Designing a minibinder for a YdhG-like domain-containing protein

The starting design is a helical minibinder of 90 residues that rests its first and third helices against a YdhG-like domain-containing protein from Hyphomicrobiales. Nothing here has been tested at the bench: all structures and all effects on binding are computed.

Target sequence: MKSPPISAEVAAVFRNYPPSIRTCLIEVRQLIFSVAASTEEIGPLSETLKWGEPAYLTEVSKSGSTIRLGRISGQPNLCAIYFNCKTTLLDSFRAQFADVLTLSGDRAIILDPDRALPRAPLQICLLMALTYHRAKQLAIKKRARQRNAR

Starting binder sequence: GKKSSEEDDFEAAQMEILLRAELRKQGFKDEKEIRDLAEAFVHLFRRFKKGGTDFISAFLYYLASLPPKEASKVLKELRAKFEKDKKARQ

Predicted structure:
Amino acid sequence: MKSPPISAEVAAVFRNYPPSIRTCLIEVRQLIFSVAASTEEIGPLSETLKWGEPAYLTEVSKSGSTIRLGRISGQPNLCAIYFNCKTTLLDSFRAQFADVLTLSGDRAIILDPDRALPRAPLQICLLMALTYHRAKQLAIKKRARQRNAR
Amino acid sequence: GKKSSEEDDFEAAQMEILLRAELRKQGFKDEKEIRDLAEAFVHLFRRFKKGGTDFISAFLYYLASLPPKEASKVLKELRAKFEKDKKARQ
Repeated sequence: MKSPPISAEVAAVFRNYPPSIRTCLIEVRQLIFSVAASTEEIGPLSETLKWGEPAYLTEVSKSGSTIRLGRISGQPNLCAIYFNCKTTLLDSFRAQFADVLTLSGDRAIILDPDRALPRAPLQICLLMALTYHRAKQLAIKKRARQRNAR
Repeated sequence: GKKSSEEDDFEAAQMEILLRAELRKQGFKDEKEIRDLAEAFVHLFRRFKKGGTDFISAFLYYLASLPPKEASKVLKELRAKFEKDKKARQ
């Protein structure tokens, strides 16, 4: 599985992380691109900085909500995957994966870089985020068809 | 259950998209077949009361934990069972 090279601007942010956090978040980055590559609905990802943090957007397809990677204020040994707090994503993650993921508030999956990445539940969460708006559109379309068929 | 009908439909749509992705990962190539199967699986799984979408999530988690060859076999067996059940209802 391959991911595109990191742009110079984003690479500088990754270089400034402590080594264990850098390794963890690069692995998450690889997973984000792997999910997008295997999912036709997502299309190409845009990689940029939001508030100085690596961010992944579905600007071409508009299929998903923004994912950000970063550190946690006050917890220098941990890192996180951040999601848009206006979505219901964390509610969904909590309903499905509370026993296997560490979830904080309405915006974060907390990661311990000294532990193995929980790849299977993360893949599902990332796919849910990257197809969030597509799923809303699909649900609306199906409800409209049901109403018209009556 | 405190979920609205709209929340249930959104979660089902999420699971349908996840199932399409898993079917493609396992080597299914016909996009019409992928869409039809994913929709059918979601419809079937929603009949498991008290979190039909929770069952789909657990199923996807289970598939992700298997070697790809074994995950493909499970999906093909479900396809066969779905076609059998569809005939039985005709």

Binder helix 1 lays F10, A13, I17 and L18 along the target's helical surface from L127 to A139. Around them, binder D9 forms a salt bridge with target R143, binder E16 and E39 with target K142, and binder R20 and R24 with target E41. On helix 3, binder S57 hydrogen-bonds to target Q96, and binder Y61 lies against target F97, A120 and P121.

Each candidate is compared with the template, the best design so far, which is initially the starting design. Residues belong to the binder unless identified as the target's.

1. What does Q14D+L60M, spanning helices 1 and 3, do to the starting design? Predicted binding is much weaker, and the template stays. Q14 rests on target A135 and L60 grazes target I124 in the template, but the candidate has no reliable pose from which to read new contacts. A charged aspartate beside a nonpolar surface could be costly, although methionine may also be responsible.

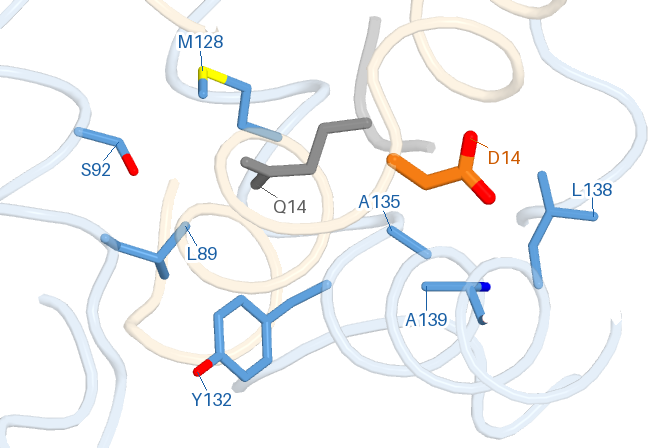
Q14D, overlaid on the earlier design's pose near target M128, Y132 and A135, with the old side chain gray, the new one orange and target residues blue. Throughout, dashed lines are the polar contacts of just the one model drawn; only those that persist from model to model count as bonds in the text.

2. How does R24S+Y61M, in helices 1 and 3, fare? Predicted affinity rises, and this candidate becomes the template. S24 gives up arginine's salt bridge to target E41. M61 keeps tyrosine's contacts with target F97 and P121 but not A120, while S57 now reaches target F97. Flexible methionine may let helix 3 settle better on this nonpolar patch, but neither mutation is tested alone.

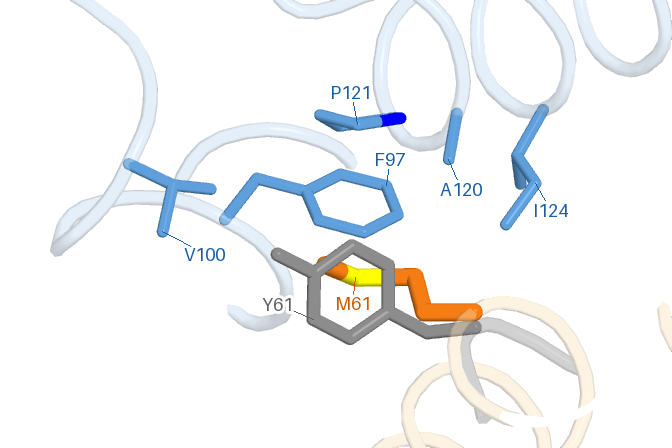
Y61M beside target F97, A120 and P121.

3. What happens with M61K in helix 3? The mutation is predicted to be damaging and is dropped. Methionine packs against target F97 and P121, whereas lysine finds no lasting contact. The two are similar in length, so the likely problem is lysine's charged tip, which is better solvated in water than against these rings.

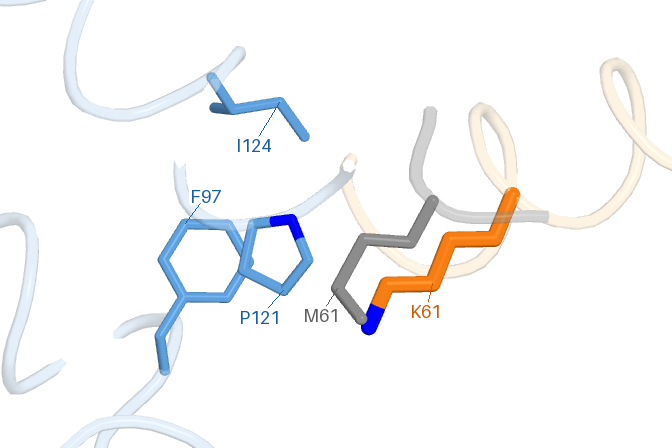
M61K near target F97, P121 and I124.

4. What comes of I17L+T53V+K86Q, in helices 1, 3 and 4? The combination is expected to help, and all three mutations enter the template. L17 retains isoleucine's contacts with target R134, A135 and L138, and trades target T131 for E41. T53 only brushes target Q96, but V53, with a methyl replacing the hydroxyl, packs on target Q96 and M128. S57 also gains target I124, while neither lysine nor glutamine at 86 holds a contact. Better nonpolar packing is a plausible cause, though the credit cannot be divided.

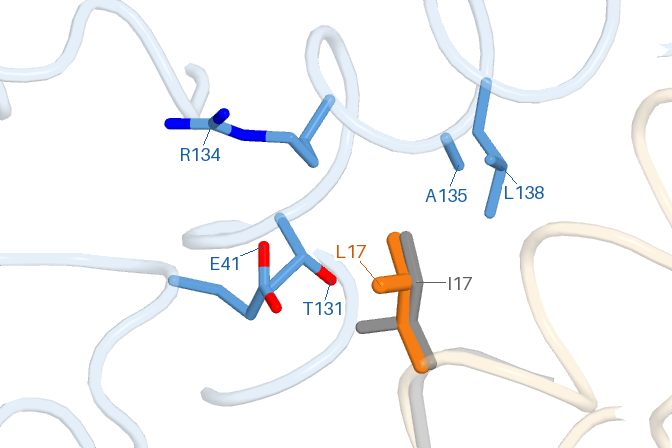
I17L among target E41, T131, R134, A135 and L138.

5. What does the added hydroxyl of F10Y do in helix 1? Predicted affinity falls sharply, so F10 stays. Both rings lie against target Y132, A135 and K136. Elsewhere, Q14 packs on target M128 and A135, but S5 loses its hydrogen bond to target R143 and L17 leaves target E41. The ring's own contacts do not explain the drop; the longer side chain may nudge the helix out of place.

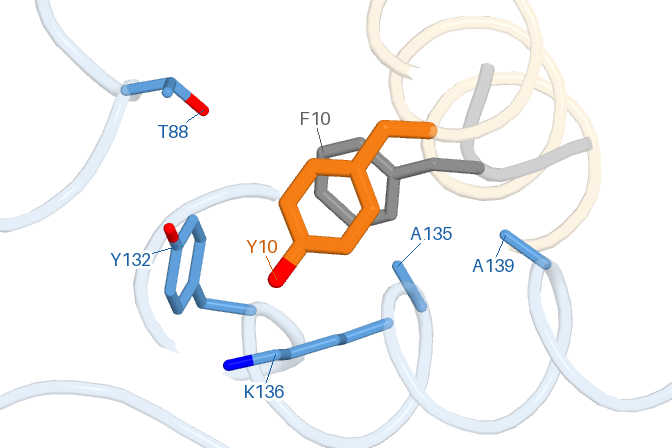
F10Y beside target Y132, A135 and K136.

6. How about A21T, farther along helix 1? Predicted binding is weaker, and alanine is kept. Threonine preserves alanine's packing on target T39 and L127 and adds a hydrogen bond to target T39. However, L17 loses target E41, and R20 comes near the similarly charged target R134. The extra bulk may shift the helix at a cost the hydrogen bond cannot repay.

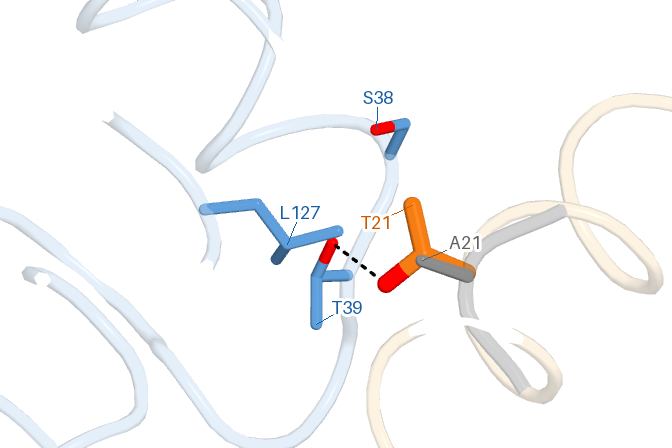
A21T next to target S38, T39 and L127.

7. What is the effect of E6K+Q14L+E31M, in helices 1 and 2? This set is predicted to be very harmful and is discarded. L14 packs on target M128 and A135, which glutamine only skims, and M31 removes a negative charge near target E40. Position 6 remains marginally in touch with target R143, now with a matching positive charge, and S57 loses target I124. Charge repulsion might contribute, but these contacts do not clearly account for so large a loss.

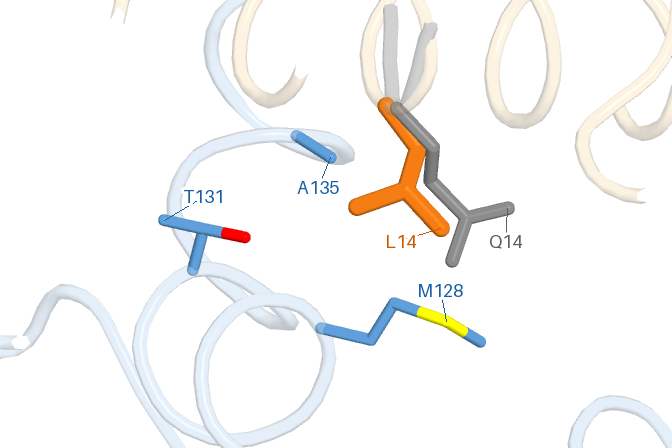
Q14L facing target M128, T131 and A135.

8. How does S57I in helix 3 compare? The mutation is predicted to be advantageous and joins the template. Isoleucine keeps serine's packing on target Q96 and F97 but loses target I124 and the hydrogen bond to target Q96, which D54 now supplies. Q14 gains target A135, while L17 leaves target E41 and V53 leaves target M128. A larger nonpolar side chain probably covers the aromatic ring of target F97 better, while its neighbor satisfies the glutamine.

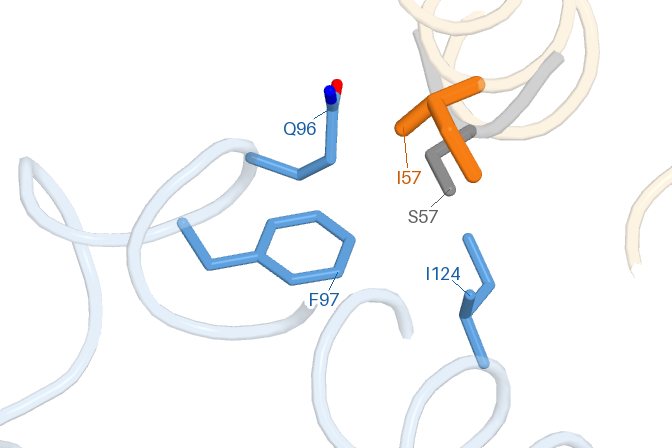
S57I beside target Q96, F97 and I124.

9. What follows from S24R+L60I, which returns arginine to helix 1 and alters helix 3? The pair is expected to hurt, and the template is unchanged. S24 just reaches target S38, whereas R24 packs on target E40 and restores the salt bridge to target E41. I60 sits more fully on target I124 than leucine does. L17 gains target E41 and L18 gains target I124, but A21 loses target L127 and M61 loses target F97. The new contacts apparently fail to compensate for those lost.

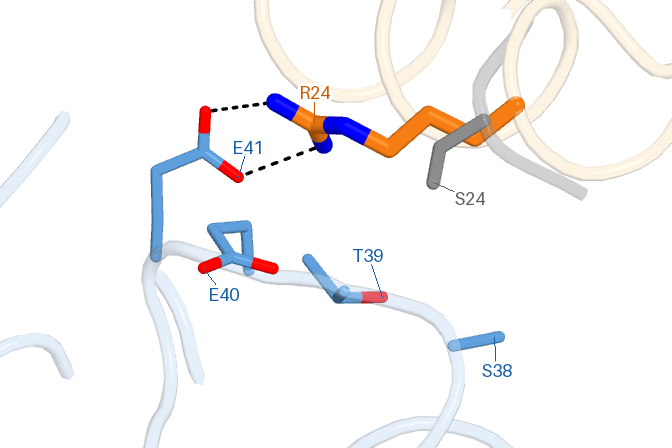
S24R near target S38, T39, E40 and E41.

10. What does M61K do now that the template carries I57? Predicted binding is far weaker, so methionine remains. In this template M61 spans target F97, A120, P121 and I124, and lysine keeps only target F97. D54 makes further contact with target Q96 and I57 reaches target I124, but D9 loses its packing on target R143. Methionine now covers more surface than in candidate 3, which may explain the larger penalty.

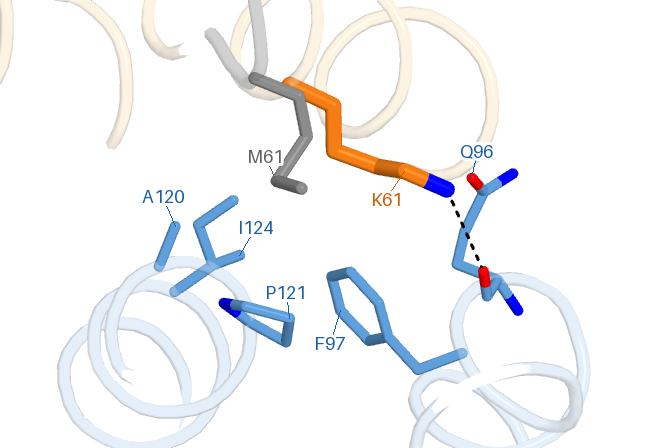
M61K among target F97, A120, P121 and I124.

11. And when E11L+L18A+M61K changes helices 1 and 3 together? Predicted affinity falls steeply, and none of these is retained. E11 has no stable contact, and L11 only grazes target Q96 and M128. Shortening L18 to alanine gives up most of its packing on target L127 and M128. K61 again keeps only target F97 of methionine's partners, adding a hydrogen bond to the backbone of target Q96. D54 loses its bond to target Q96, and I57 leaves target F97. M61K alone is already very costly, so the other mutations cannot be judged separately.

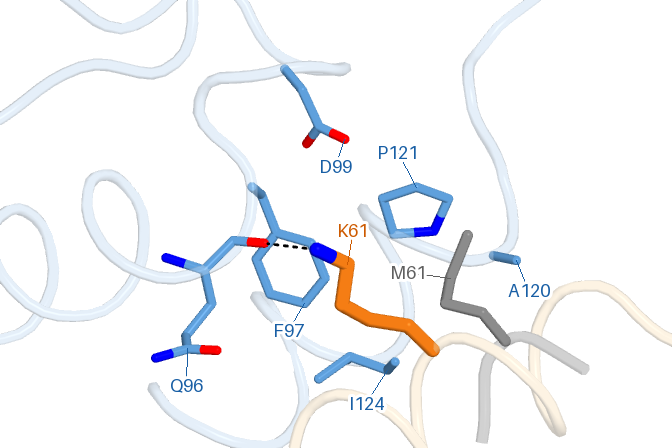
M61K near target Q96, F97, A120 and P121.

12. What does a different ring, F10H, do in helix 1? It is predicted to be tolerated, with little change in binding, and the template keeps F10. Histidine holds the same contacts with target Y132, A135 and K136 and adds a hydrogen bond to the backbone of target Y132. Q14 also packs on target M128 and hydrogen-bonds to target T131. Taken with F10Y, this suggests that the site accepts some polarity but not extra length.

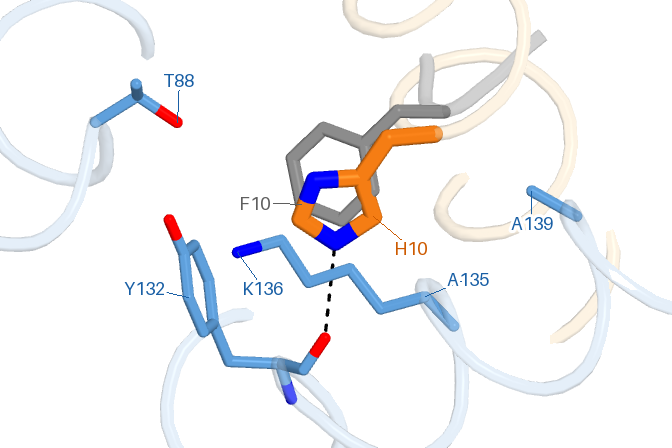
F10H beside target Y132, A135 and K136.

13. How does helix 3 respond to I57F+A64F? Predicted binding is much weaker, and the candidate is set aside. F57 adds target I124 and M128 to isoleucine's contacts with target Q96 and F97. F64 packs on target A120 and I124, where alanine only brushes target A120. Despite the added contacts, two rigid rings may be too bulky for the helix to seat well.

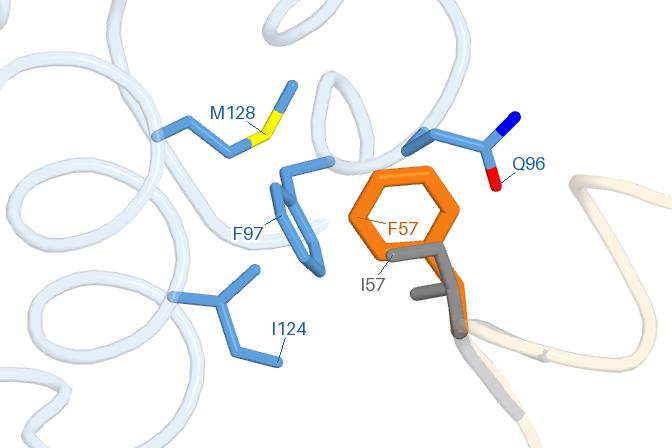
I57F among target Q96, F97, I124 and M128.

14. What results from L17M+R20V+A21N, all in helix 1? Predicted affinity falls, leaving the template as it is. M17 keeps target T131 and R134 but loses A135 and L138, and Q14 also leaves target A135. V20 forfeits the salt bridge to target E41; R35 takes it over but lies close to the positive target R134. N21 still packs on target L127 and exchanges packing on target T39 for hydrogen bonds to target S38 and T39. Lost nonpolar packing may outweigh these bonds, though no one mutation can be blamed.

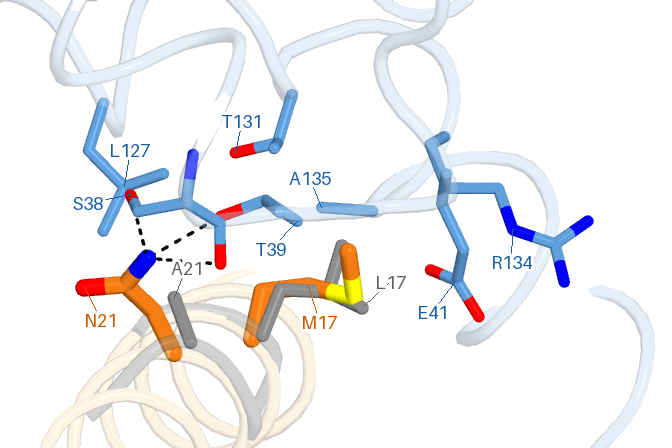
L17M and A21N near target S38, T39, L127, T131 and R134.

15. Where does E39D+A64F, in helices 2 and 3, lead? The pair is predicted to be harmful and is not carried forward. The shorter D39 preserves the salt bridge to target K142. F64 turns alanine's slight contact with target A120 into packing on target A120, Q123 and I124. I57 gains target I124, but M61 loses target F97, hinting that the ring displaces a useful neighbor. A cost from D39 cannot be excluded.

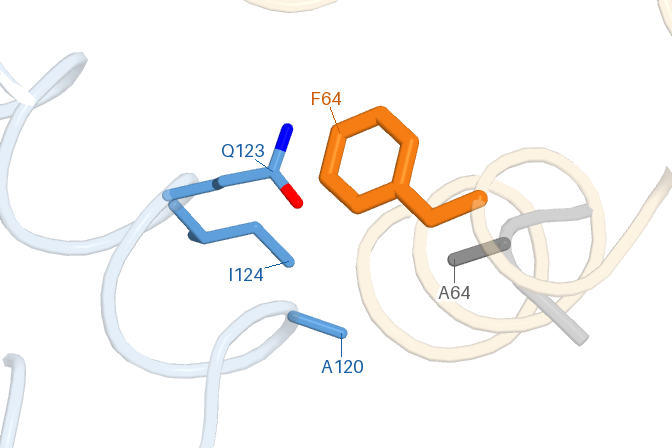
A64F against target A120, Q123 and I124.

16. What do E16W+E31D, in helices 1 and 2, bring? They are expected to hurt badly, so both glutamates stay. Tryptophan still packs on target L138 but cannot form the salt bridge to target K142, and D31 remains a negative charge near target E40. Contacts shift widely: D9, L17 and L60 gain target A139, E41 and I124 respectively, while A13, Q14 and L18 lose target A139, A135 and M128. The lost charge pair and added bulk at 16 are the likelier causes, though neither mutation is isolated.

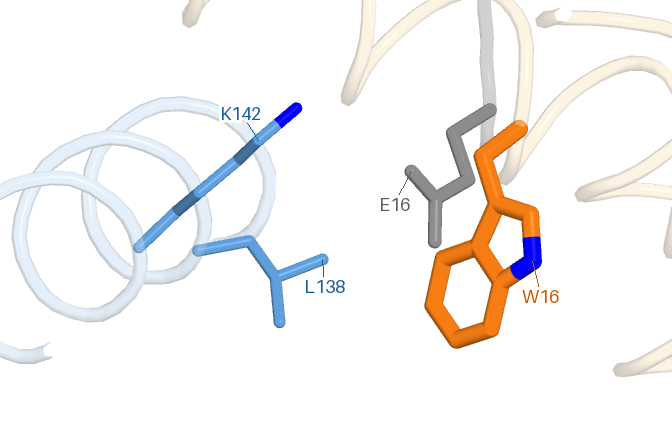
E16W beside target L138 and K142.

17. What does L60I do by itself in helix 3? Predicted binding is weaker, and leucine stays. Isoleucine packs on target I124, which leucine only grazes, so the contacts do not explain the loss. Branching next to the backbone may suit this helical position less well. This mutation could also account for the decline in candidate 9, leaving the effect of R24 uncertain.

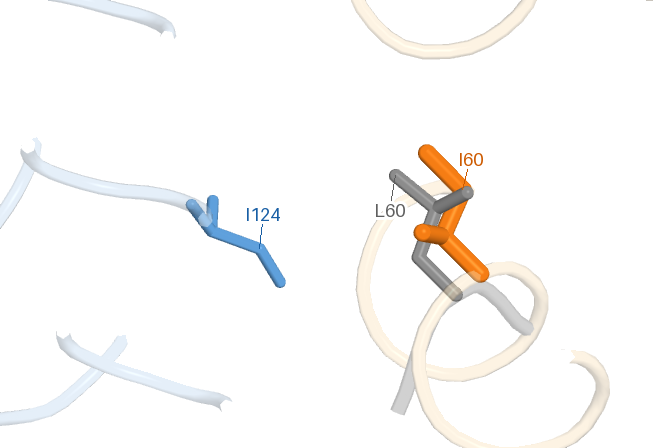
L60I next to target I124.

The best design overall is candidate 8, which carries I17L+R24S+T53V+S57I+Y61M+K86Q. Its interface is modelled with confidence, and its predicted binding is much stronger than that of the starting design.

Final binder sequence: GKKSSEEDDFEAAQMELLLRAELSKQGFKDEKEIRDLAEAFVHLFRRFKKGGVDFIIAFLMYLASLPPKEASKVLKELRAKFEKDQKARQ

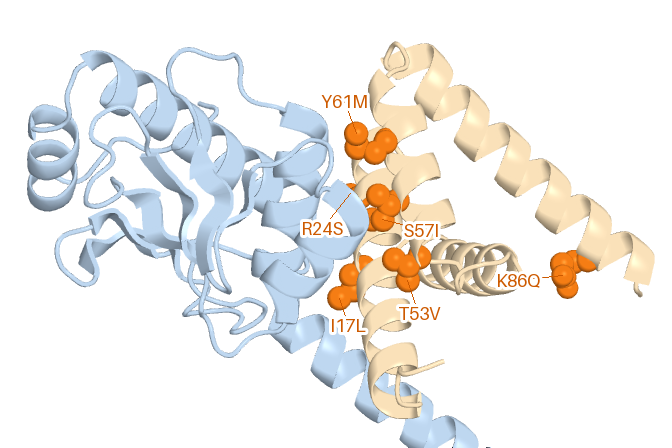
The whole final complex, with the target pale blue, the binder pale orange and the side chains that differ from the start shown as orange spheres.

For this target, the predictions favor close-fitting, largely nonpolar surfaces on two binder helices. On helix 1, F10, A13, L17, L18 and A21 cover the target from L127 to A139. Position 10 does well with phenylalanine or histidine but not tyrosine, and position 21 does best with small alanine. On helix 3, the clearest preferences are isoleucine over serine at 57, against target Q96 and F97, and methionine over lysine at 61, against target F97, A120, P121 and I124. D54 provides a hydrogen bond to target Q96, and leucine is favored over isoleucine at 60.

At the edges, the best design keeps acidic D9 opposite target R143, acidic E16 and E39 opposite target K142, and basic R20 opposite target E41, while doing without the salt bridge from 24. The predictions argue against a positive charge at 61 and, less firmly because they come from combined mutations, against large aromatic side chains at 16, 57 and 64. An extra contact or hydrogen bond is not enough to raise predicted affinity, and is best weighed against what the neighboring residues lose.